Student: The target is a DUF2442 domain-containing protein from Bacillota: MAKISYVATCADPEGGTLGTLLDIHFHNGQVLLLSLKSKQDDPDFLRLYRNGKLSFPETDGEGIYWRDGPRLSLSEVMEMARET

The starting binder is an antibody Fv: VH: QVQLVQSGAEVKKPGASVKVSCKASGYTSTYALIHWVRQAPGQGLEWMGTIFVDLGYPNYAQKFQGRVSMTRDTSTSTVYMELSSLRYEDTAVYYCARVELDKLGDMYVLSRESSFYWGQGTLVTVSS VL: QSVLTQPASVSGSPGQSITISCTGTSSDVGNYPNVSWYQQHPGKAPKLMIYEVDKRPSGVSSRFSGSKSGNTASLTISGLQAEDEADYYCFSYIGIFDGVFGGGTKLTVL

Predicted structure:
Amino acid sequence: MAKISYVATCADPEGGTLGTLLDIHFHNGQVLLLSLKSKQDDPDFLRLYRNGKLSFPETDGEGIYWRDGPRLSLSEVMEMARET
Amino acid sequence: QVQLVQSGAEVKKPGASVKVSCKASGYTSTYALIHWVRQAPGQGLEWMGTIFVDLGYPNYAQKFQGRVSMTRDTSTSTVYMELSSLRYEDTAVYYCARVELDKLGDMYVLSRESSFYWGQGTLVTVSS
Amino acid sequence: QSVLTQPASVSGSPGQSITISCTGTSSDVGNYPNVSWYQQHPGKAPKLMIYEVDKRPSGVSSRFSGSKSGNTASLTISGLQAEDEADYYCFSYIGIFDGVFGGGTKLTVL
């Protein structure tokens, strides 16, 4: 599995409360668009949304995290992608 | 082979809105991005935003957030860009540009030779 | 801000080679093969000259070549001709929905 190179966000009009897609770029040039809809009831993600921080994910190559916030491992990311 | 045809020139007053269309034909993949790029007289190219045609998901440049709307109609292979609250400095040629994607499982990859196909441009003049 | 840096103008004589630089960061130019170059003559839509840093589309002269070193991509035009006089823009994808143009370079052929 290639490591994550960087992550960006964009609007998800069908994404429920959070309304956000992760635009995940891998070092091999592949891209995964991941809805955060499954996290719409997660208090940590709701806090990021209310504080305007949801649009600022970071990566260490093996997961996606928000500063002082939650982390999604690469395996969680891939599992979330399959559930849709 | 890919062709993008845009709607005709428009003259608008300050405070009005404009909606420019971009119809695609001759493409080989339904997975595509449409970028909207404008160019004011004597100025460089300015990216305004992008819509992922398959899902209808737009992403807007921060400068235009709140004034721009990008939508699509898959039945006619047409995307639209609407810019509201027009100002004199919005006078520009507006281009659509199409980039095709390949889908590999749950992943997307930019198609190699399909980087950008450009529409002919639409002149929007904001004048009182 | 988050704009690729190009020189405002460059010039050369017919038959010479010139290079136009495009400088970004590791998160756009440095780490990815997604830099493109566009030529624009007055009154015309831009034309793709180079994609993925160094690849030419069919129909683009071999006088045009691209390269990258660190955070800087370069377009080189050899054997300059009068019709090469145009504006040149680099473009980098920084997300599949997000890209950034350079400020543009006016090439004058003297």

Where do they meet?

Tutor: Mostly on the target's strands, where Cys10, Val31 and Leu33 offer nonpolar surface alongside Tyr6 and the polar Asp23 and His25. A loop carrying Asp12 and Pro13 and a helix carrying Met78 also take part. Target residues have no prefix, while H: and L: mark the binder's heavy and light chains, each numbered sequentially. All the structures and outcomes we discuss are computed, not measured.

Student: In CDR-L3, L:Ile94 hydrogen-bonds to Tyr6 through its backbone. After L:I94L, how well does the antibody bind?

Tutor: About as well as before, by prediction. The pose shifts, but leucine keeps the bond, which plausibly depends little on which isomer sits there. The starting design remains the current lead.

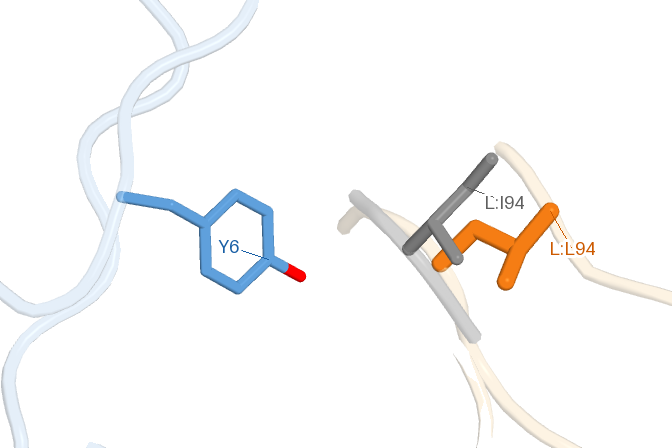
L:I94L beside Tyr6, with the old side chain gray, the new one orange and the target blue. Throughout, dashed lines are the polar contacts of just the one model drawn; the description keeps to bonds found in a majority of the models.

Student: L:Ile96 lies against Asp23, Val31 and Leu33, and its backbone hydrogen-bonds to Asp23 and His25. Does L:I96N compromise recognition?

Tutor: Yes, predicted recognition suffers, and no reliable binding pose emerges. Asparagine lacks isoleucine's branch at the beta carbon, which may help shape the loop. The substitution is dropped.

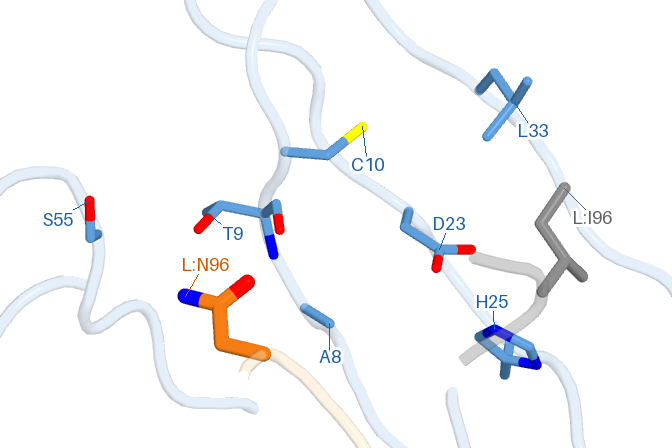
L:I96N overlaid on the earlier pose, near Cys10, Asp23, His25 and Leu33.

Student: Next door, L:Phe97 rests on Cys10 and Leu33. Is L:F97Q a gain-of-affinity substitution?

Tutor: No, it reduces predicted affinity, and the antibody's placement becomes uncertain. A flexible, polar amide is probably a poor replacement for a ring covering nonpolar side chains.

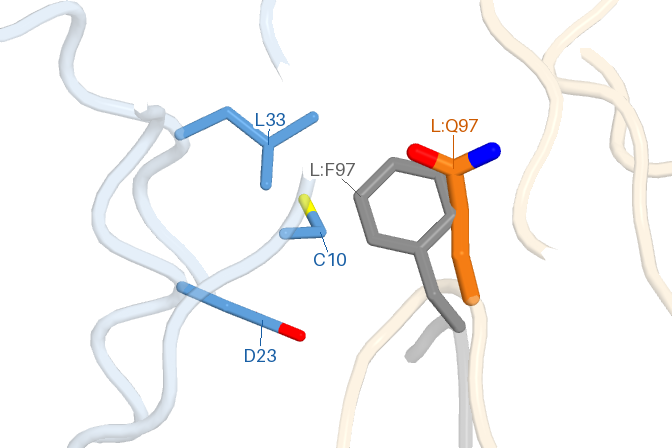
L:F97Q with Cys10, Asp23 and Leu33.

Student: In CDR-L1, L:Tyr32 leans on Tyr6. Any binding benefit from L:Y32L?

Tutor: None, it's a predicted liability. The variant has no dependable pose to inspect, but leucine may be unable to reproduce the contact between two aromatic rings.

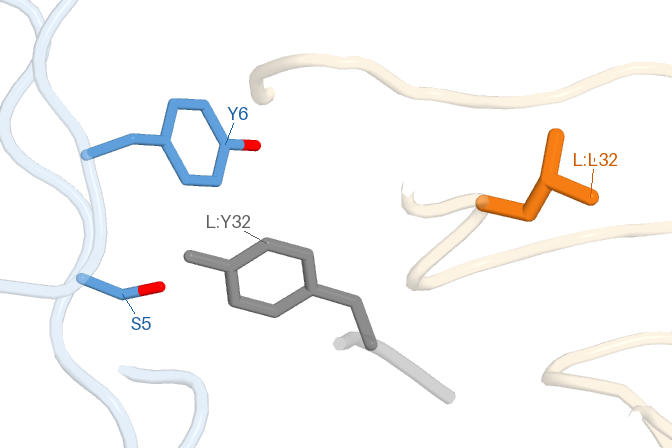
L:Y32L overlaid on the earlier pose, beside Ser5 and Tyr6.

Student: Back to L:Ile96, with its backbone bonds and its packing against Asp23, Val31 and Leu33. Is L:I96T enhancing, neutral or detrimental for affinity?

Tutor: Enhancing, as modelled, and this variant becomes the current lead. Threonine gives up that packing but keeps a backbone bond to Asp23, and its hydroxyl hydrogen-bonds to both Asp23 and His25. It is beta-branched like isoleucine, so it probably preserves the local shape while better suiting these polar neighbours.

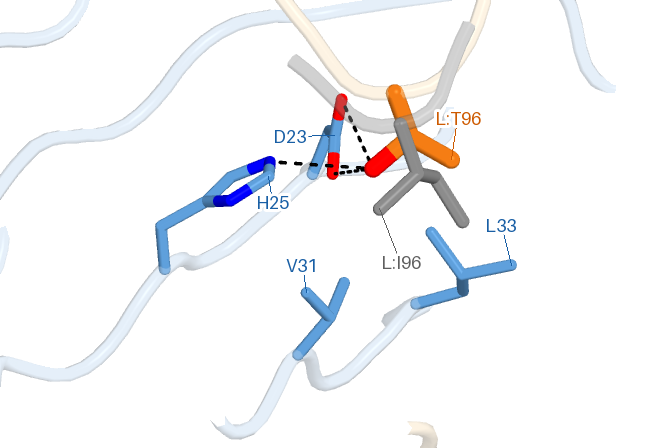
L:I96T among Asp23, His25, Val31 and Leu33.

Student: With L:Thr96 now bonded to Asp23 and His25, does L:T96R help or hurt?

Tutor: It hurts badly in the prediction, leaving no trustworthy pose. Arginine might seem a natural partner for aspartate, but it is probably too long for a space that suits threonine.

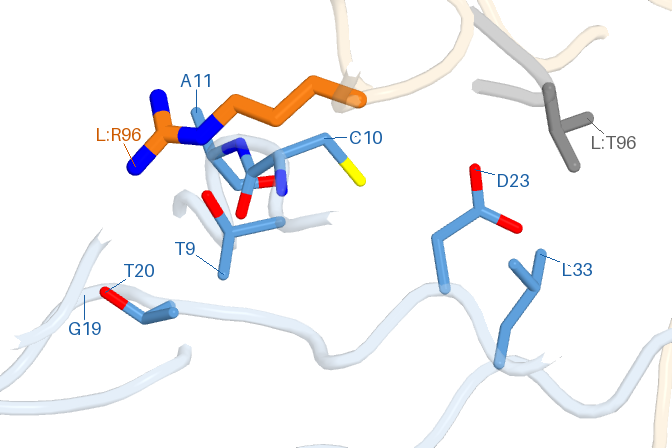
L:T96R overlaid on the earlier pose, near Cys10, Asp23 and Leu33.

Student: In CDR-H3, H:Val109 sits against Gln30. How well does the antibody bind after H:V109G?

Tutor: It is expected to bind far less well, and its position on the target is unresolved. Glycine removes the contacting side chain and may also loosen the loop that presents H:Met107 and H:Tyr108.

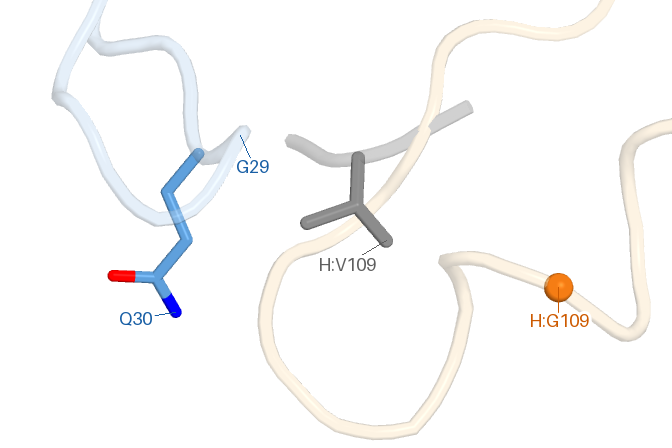
H:V109G overlaid on the earlier pose, beside Gly29 and Gln30.

Student: H:Val99, also in CDR-H3, has no consistent contact with the target. Does H:V99E compromise recognition?

Tutor: No, predicted recognition improves greatly, making this the current lead. Glutamate has no consistent target contact either, though H:Tyr57 in CDR-H2 gains a hydrogen bond to Asp12. An indirect effect on loop arrangement is possible, but the contacts don't establish why the gain is so large.

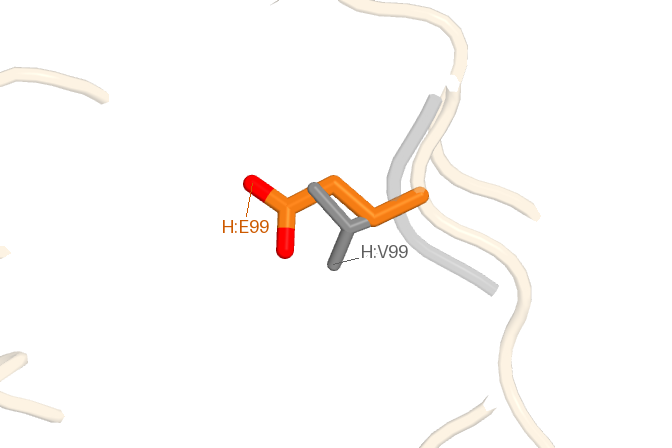
H:V99E, with no target residue close enough to draw.

Student: H:Tyr108 makes a backbone-to-backbone hydrogen bond with Val31 and lies against Leu33. Does H:Y108W gain affinity?

Tutor: No, computed affinity is essentially unchanged. Tryptophan keeps both contacts, suggesting that another large aromatic can serve. Elsewhere, H:Pro58 picks up contact with Pro13 while H:Tyr57 loses its bond to Asp12. The current lead keeps tyrosine.

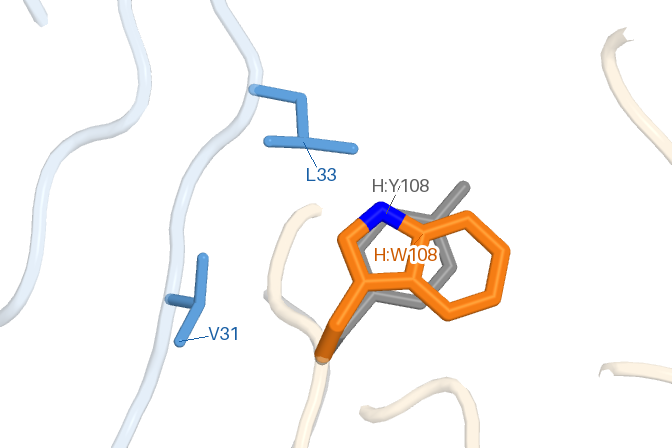
H:Y108W with Val31 and Leu33.

Student: H:Phe52 in CDR-H2 also touches Leu33. Any binding benefit from H:F52V?

Tutor: None, it's a serious predicted liability, with no convincing bound arrangement. Valine is hydrophobic too, but probably too short to cover Leu33 as the ring does.

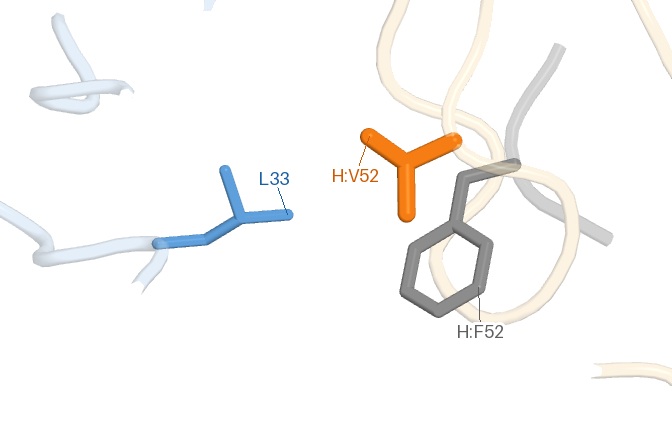
H:F52V beside Leu33.

Student: Returning to L:Phe97, over Cys10 and Leu33, how would you classify the effect of L:F97R on affinity?

Tutor: Strongly detrimental in the model, which cannot place the antibody with confidence. Arginine has bulk, but burying its charge against a nonpolar patch is likely costly.

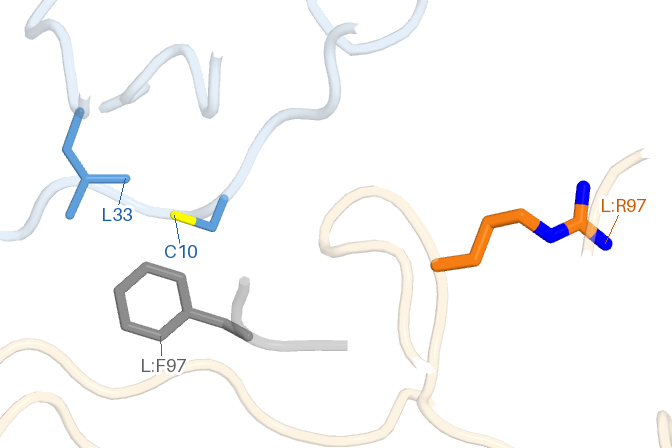
L:F97R overlaid on the earlier pose, with Cys10 and Leu33.

Student: And at H:Tyr108, the partner of Val31 and Leu33, does H:Y108H help or hurt?

Tutor: It is predicted to hurt a great deal, and the pose is uncertain. Histidine could in principle make the same backbone bond, so the side chain seems to matter. Its smaller, more polar ring may cover Leu33 less well than tyrosine or tryptophan.

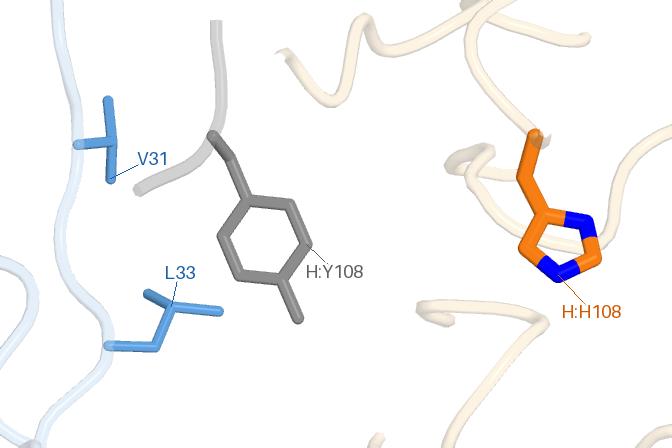
H:Y108H overlaid on the earlier pose, with Val31 and Leu33.

Student: L:Gly95 only grazes Tyr6, Ala8, Asp23 and His25. After L:G95S, how well does the antibody bind?

Tutor: Much less well, according to the prediction. Serine brushes just Ala8 and Asp23, and such faint contacts hardly explain the loss. There may be little room for a side chain, or the loop may need backbone angles that favor glycine.

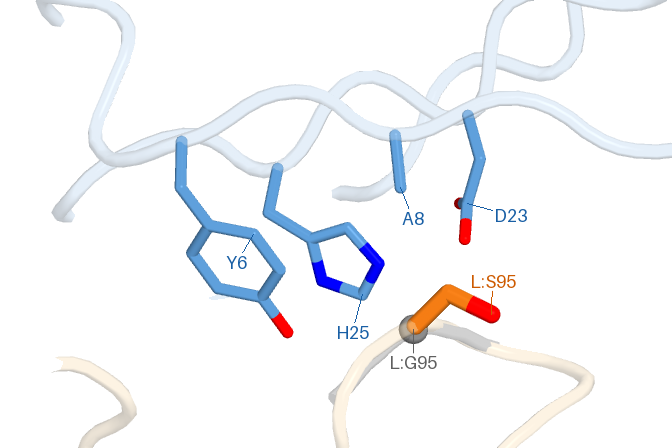
L:G95S among Tyr6, Ala8, Asp23 and His25.

Student: In the current lead, L:Thr96 bonds to Asp23 and His25 through both backbone and side chain. Does L:T96D compromise recognition?

Tutor: Yes, modelled recognition is severely compromised, with no credible pose. Aspartate would put a negative charge beside Asp23, likely causing repulsion. Like asparagine and arginine, it also lacks the beta branch.

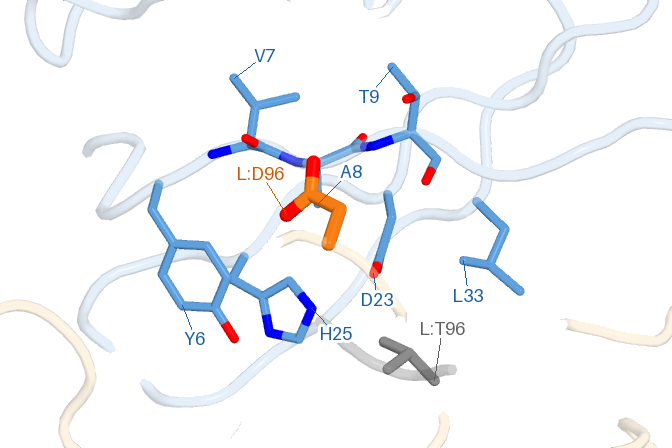
L:T96D overlaid on the earlier pose, near Ala8, Asp23, His25 and Leu33.

Student: H:Asp106 in CDR-H3 makes only glancing contact with Val31, Leu32, Ala81 and Arg82. Is H:D106L a gain-of-affinity substitution?

Tutor: Yes, predicted affinity improves, and this variant becomes the current lead. Leucine settles against Ala81 and Arg82 on the helix. Alanine's methyl group and arginine's hydrocarbon stem probably give it nonpolar surface that aspartate makes little use of, despite the opposite charge nearby.

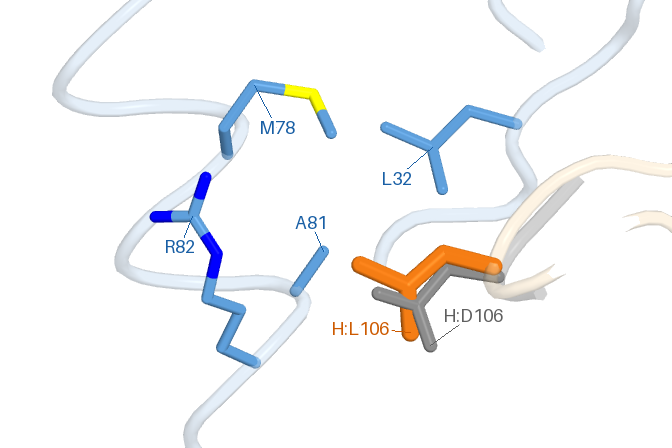
H:D106L with Leu32, Met78, Ala81 and Arg82.

Student: L:Phe97 still covers Cys10 and Leu33. Any binding benefit from L:F97N?

Tutor: None, it's a major computed liability, and no pose is well supported. Glutamine, arginine and asparagine all fall short here, which suggests that the patch needs a broad hydrophobic partner.

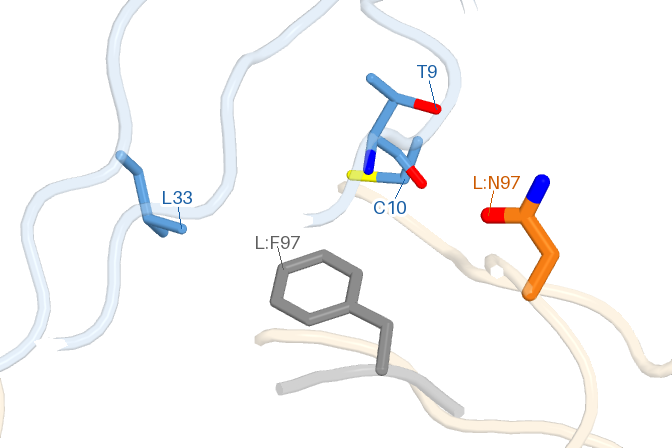
L:F97N overlaid on the earlier pose, with Thr9, Cys10 and Leu33.

Student: L:Tyr32 still rests against Tyr6. Is L:Y32A enhancing, neutral or detrimental?

Tutor: Detrimental to expected affinity. Alanine makes no lasting contact with the target. Taken with the leucine result, this suggests that tyrosine's reach and flat ring are what suit Tyr6.

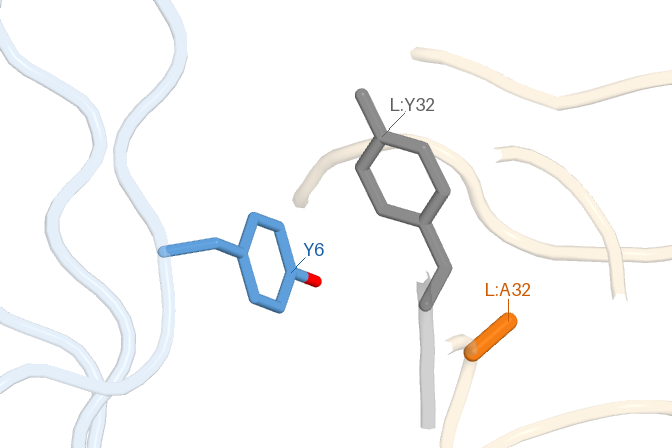
L:Y32A beside Tyr6.

Student: H:Leu110 in CDR-H3 has no regular partner on the target. Does H:L110P help or hurt?

Tutor: It hurts predicted binding sharply, and the bound arrangement is unclear. Lost target contacts at this position can't account for that. Proline restricts the backbone and removes its amide hydrogen, so it may distort the loop.

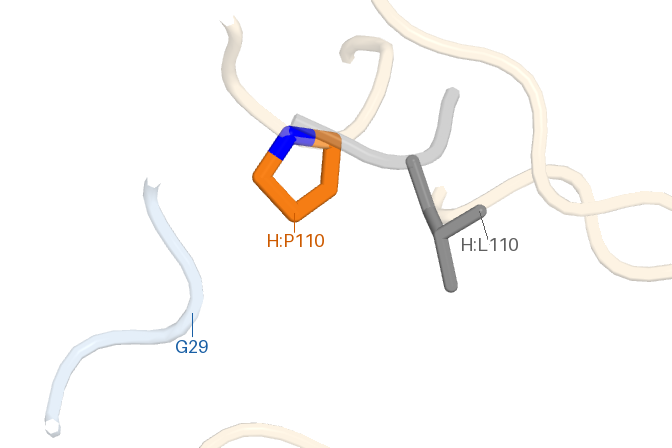
H:L110P near Gly29.

Student: Which design comes out best overall?

Tutor: The one combining L:I96T, H:V99E and H:D106L. It is predicted to bind far better than the starting design, with a confidently modelled interface. Its sequence is: VH: QVQLVQSGAEVKKPGASVKVSCKASGYTSTYALIHWVRQAPGQGLEWMGTIFVDLGYPNYAQKFQGRVSMTRDTSTSTVYMELSSLRYEDTAVYYCAREELDKLGLMYVLSRESSFYWGQGTLVTVSS VL: QSVLTQPASVSGSPGQSITISCTGTSSDVGNYPNVSWYQQHPGKAPKLMIYEVDKRPSGVSSRFSGSKSGNTASLTISGLQAEDEADYYCFSYIGTFDGVFGGGTKLTVL

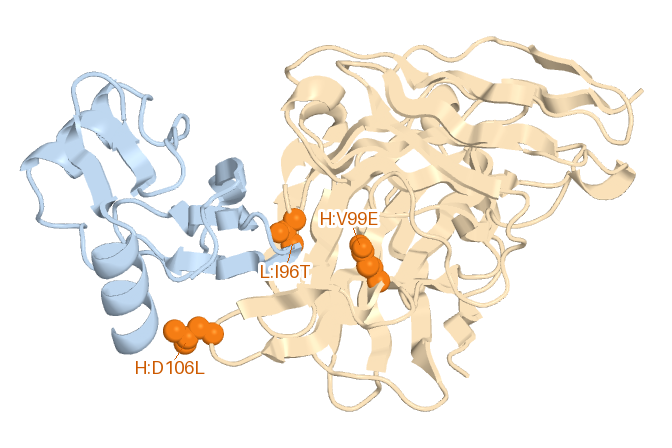
The whole final complex, with the target pale blue, the binder pale orange and the side chains changed by L:I96T, H:V99E and H:D106L as orange spheres.

Student: So what does this target want from a binder?

Tutor: The predictions favor large aromatic side chains around Leu33: H:Phe52, L:Phe97, which also covers Cys10, and H:Tyr108, whose backbone pairs with Val31 and where tryptophan does about as well. For Asp23 and His25 they favor the small, branched, hydroxyl-bearing L:Thr96, next to L:Gly95. Against Ala81 and Arg82 they prefer the nonpolar H:Leu106, and against Tyr6 the ring of L:Tyr32, joined in the final design by L:Pro33.

H:Met107 nestles among Phe26, Gln30, Leu32 and Met78, while H:Tyr57 bonds to Asp12 and lies along Pro13 and Glu14, though no variant tests either position. H:Glu99 is strongly favored without any steady target contact.

The predictions argue against polar or charged replacements for L:Phe97, smaller side chains on Leu33 or Tyr6, and asparagine or charged residues in place of L:Thr96. They also disfavor changes likely to alter loop shape: replacing L:Gly95 with serine, H:Val109 with glycine or H:Leu110 with proline.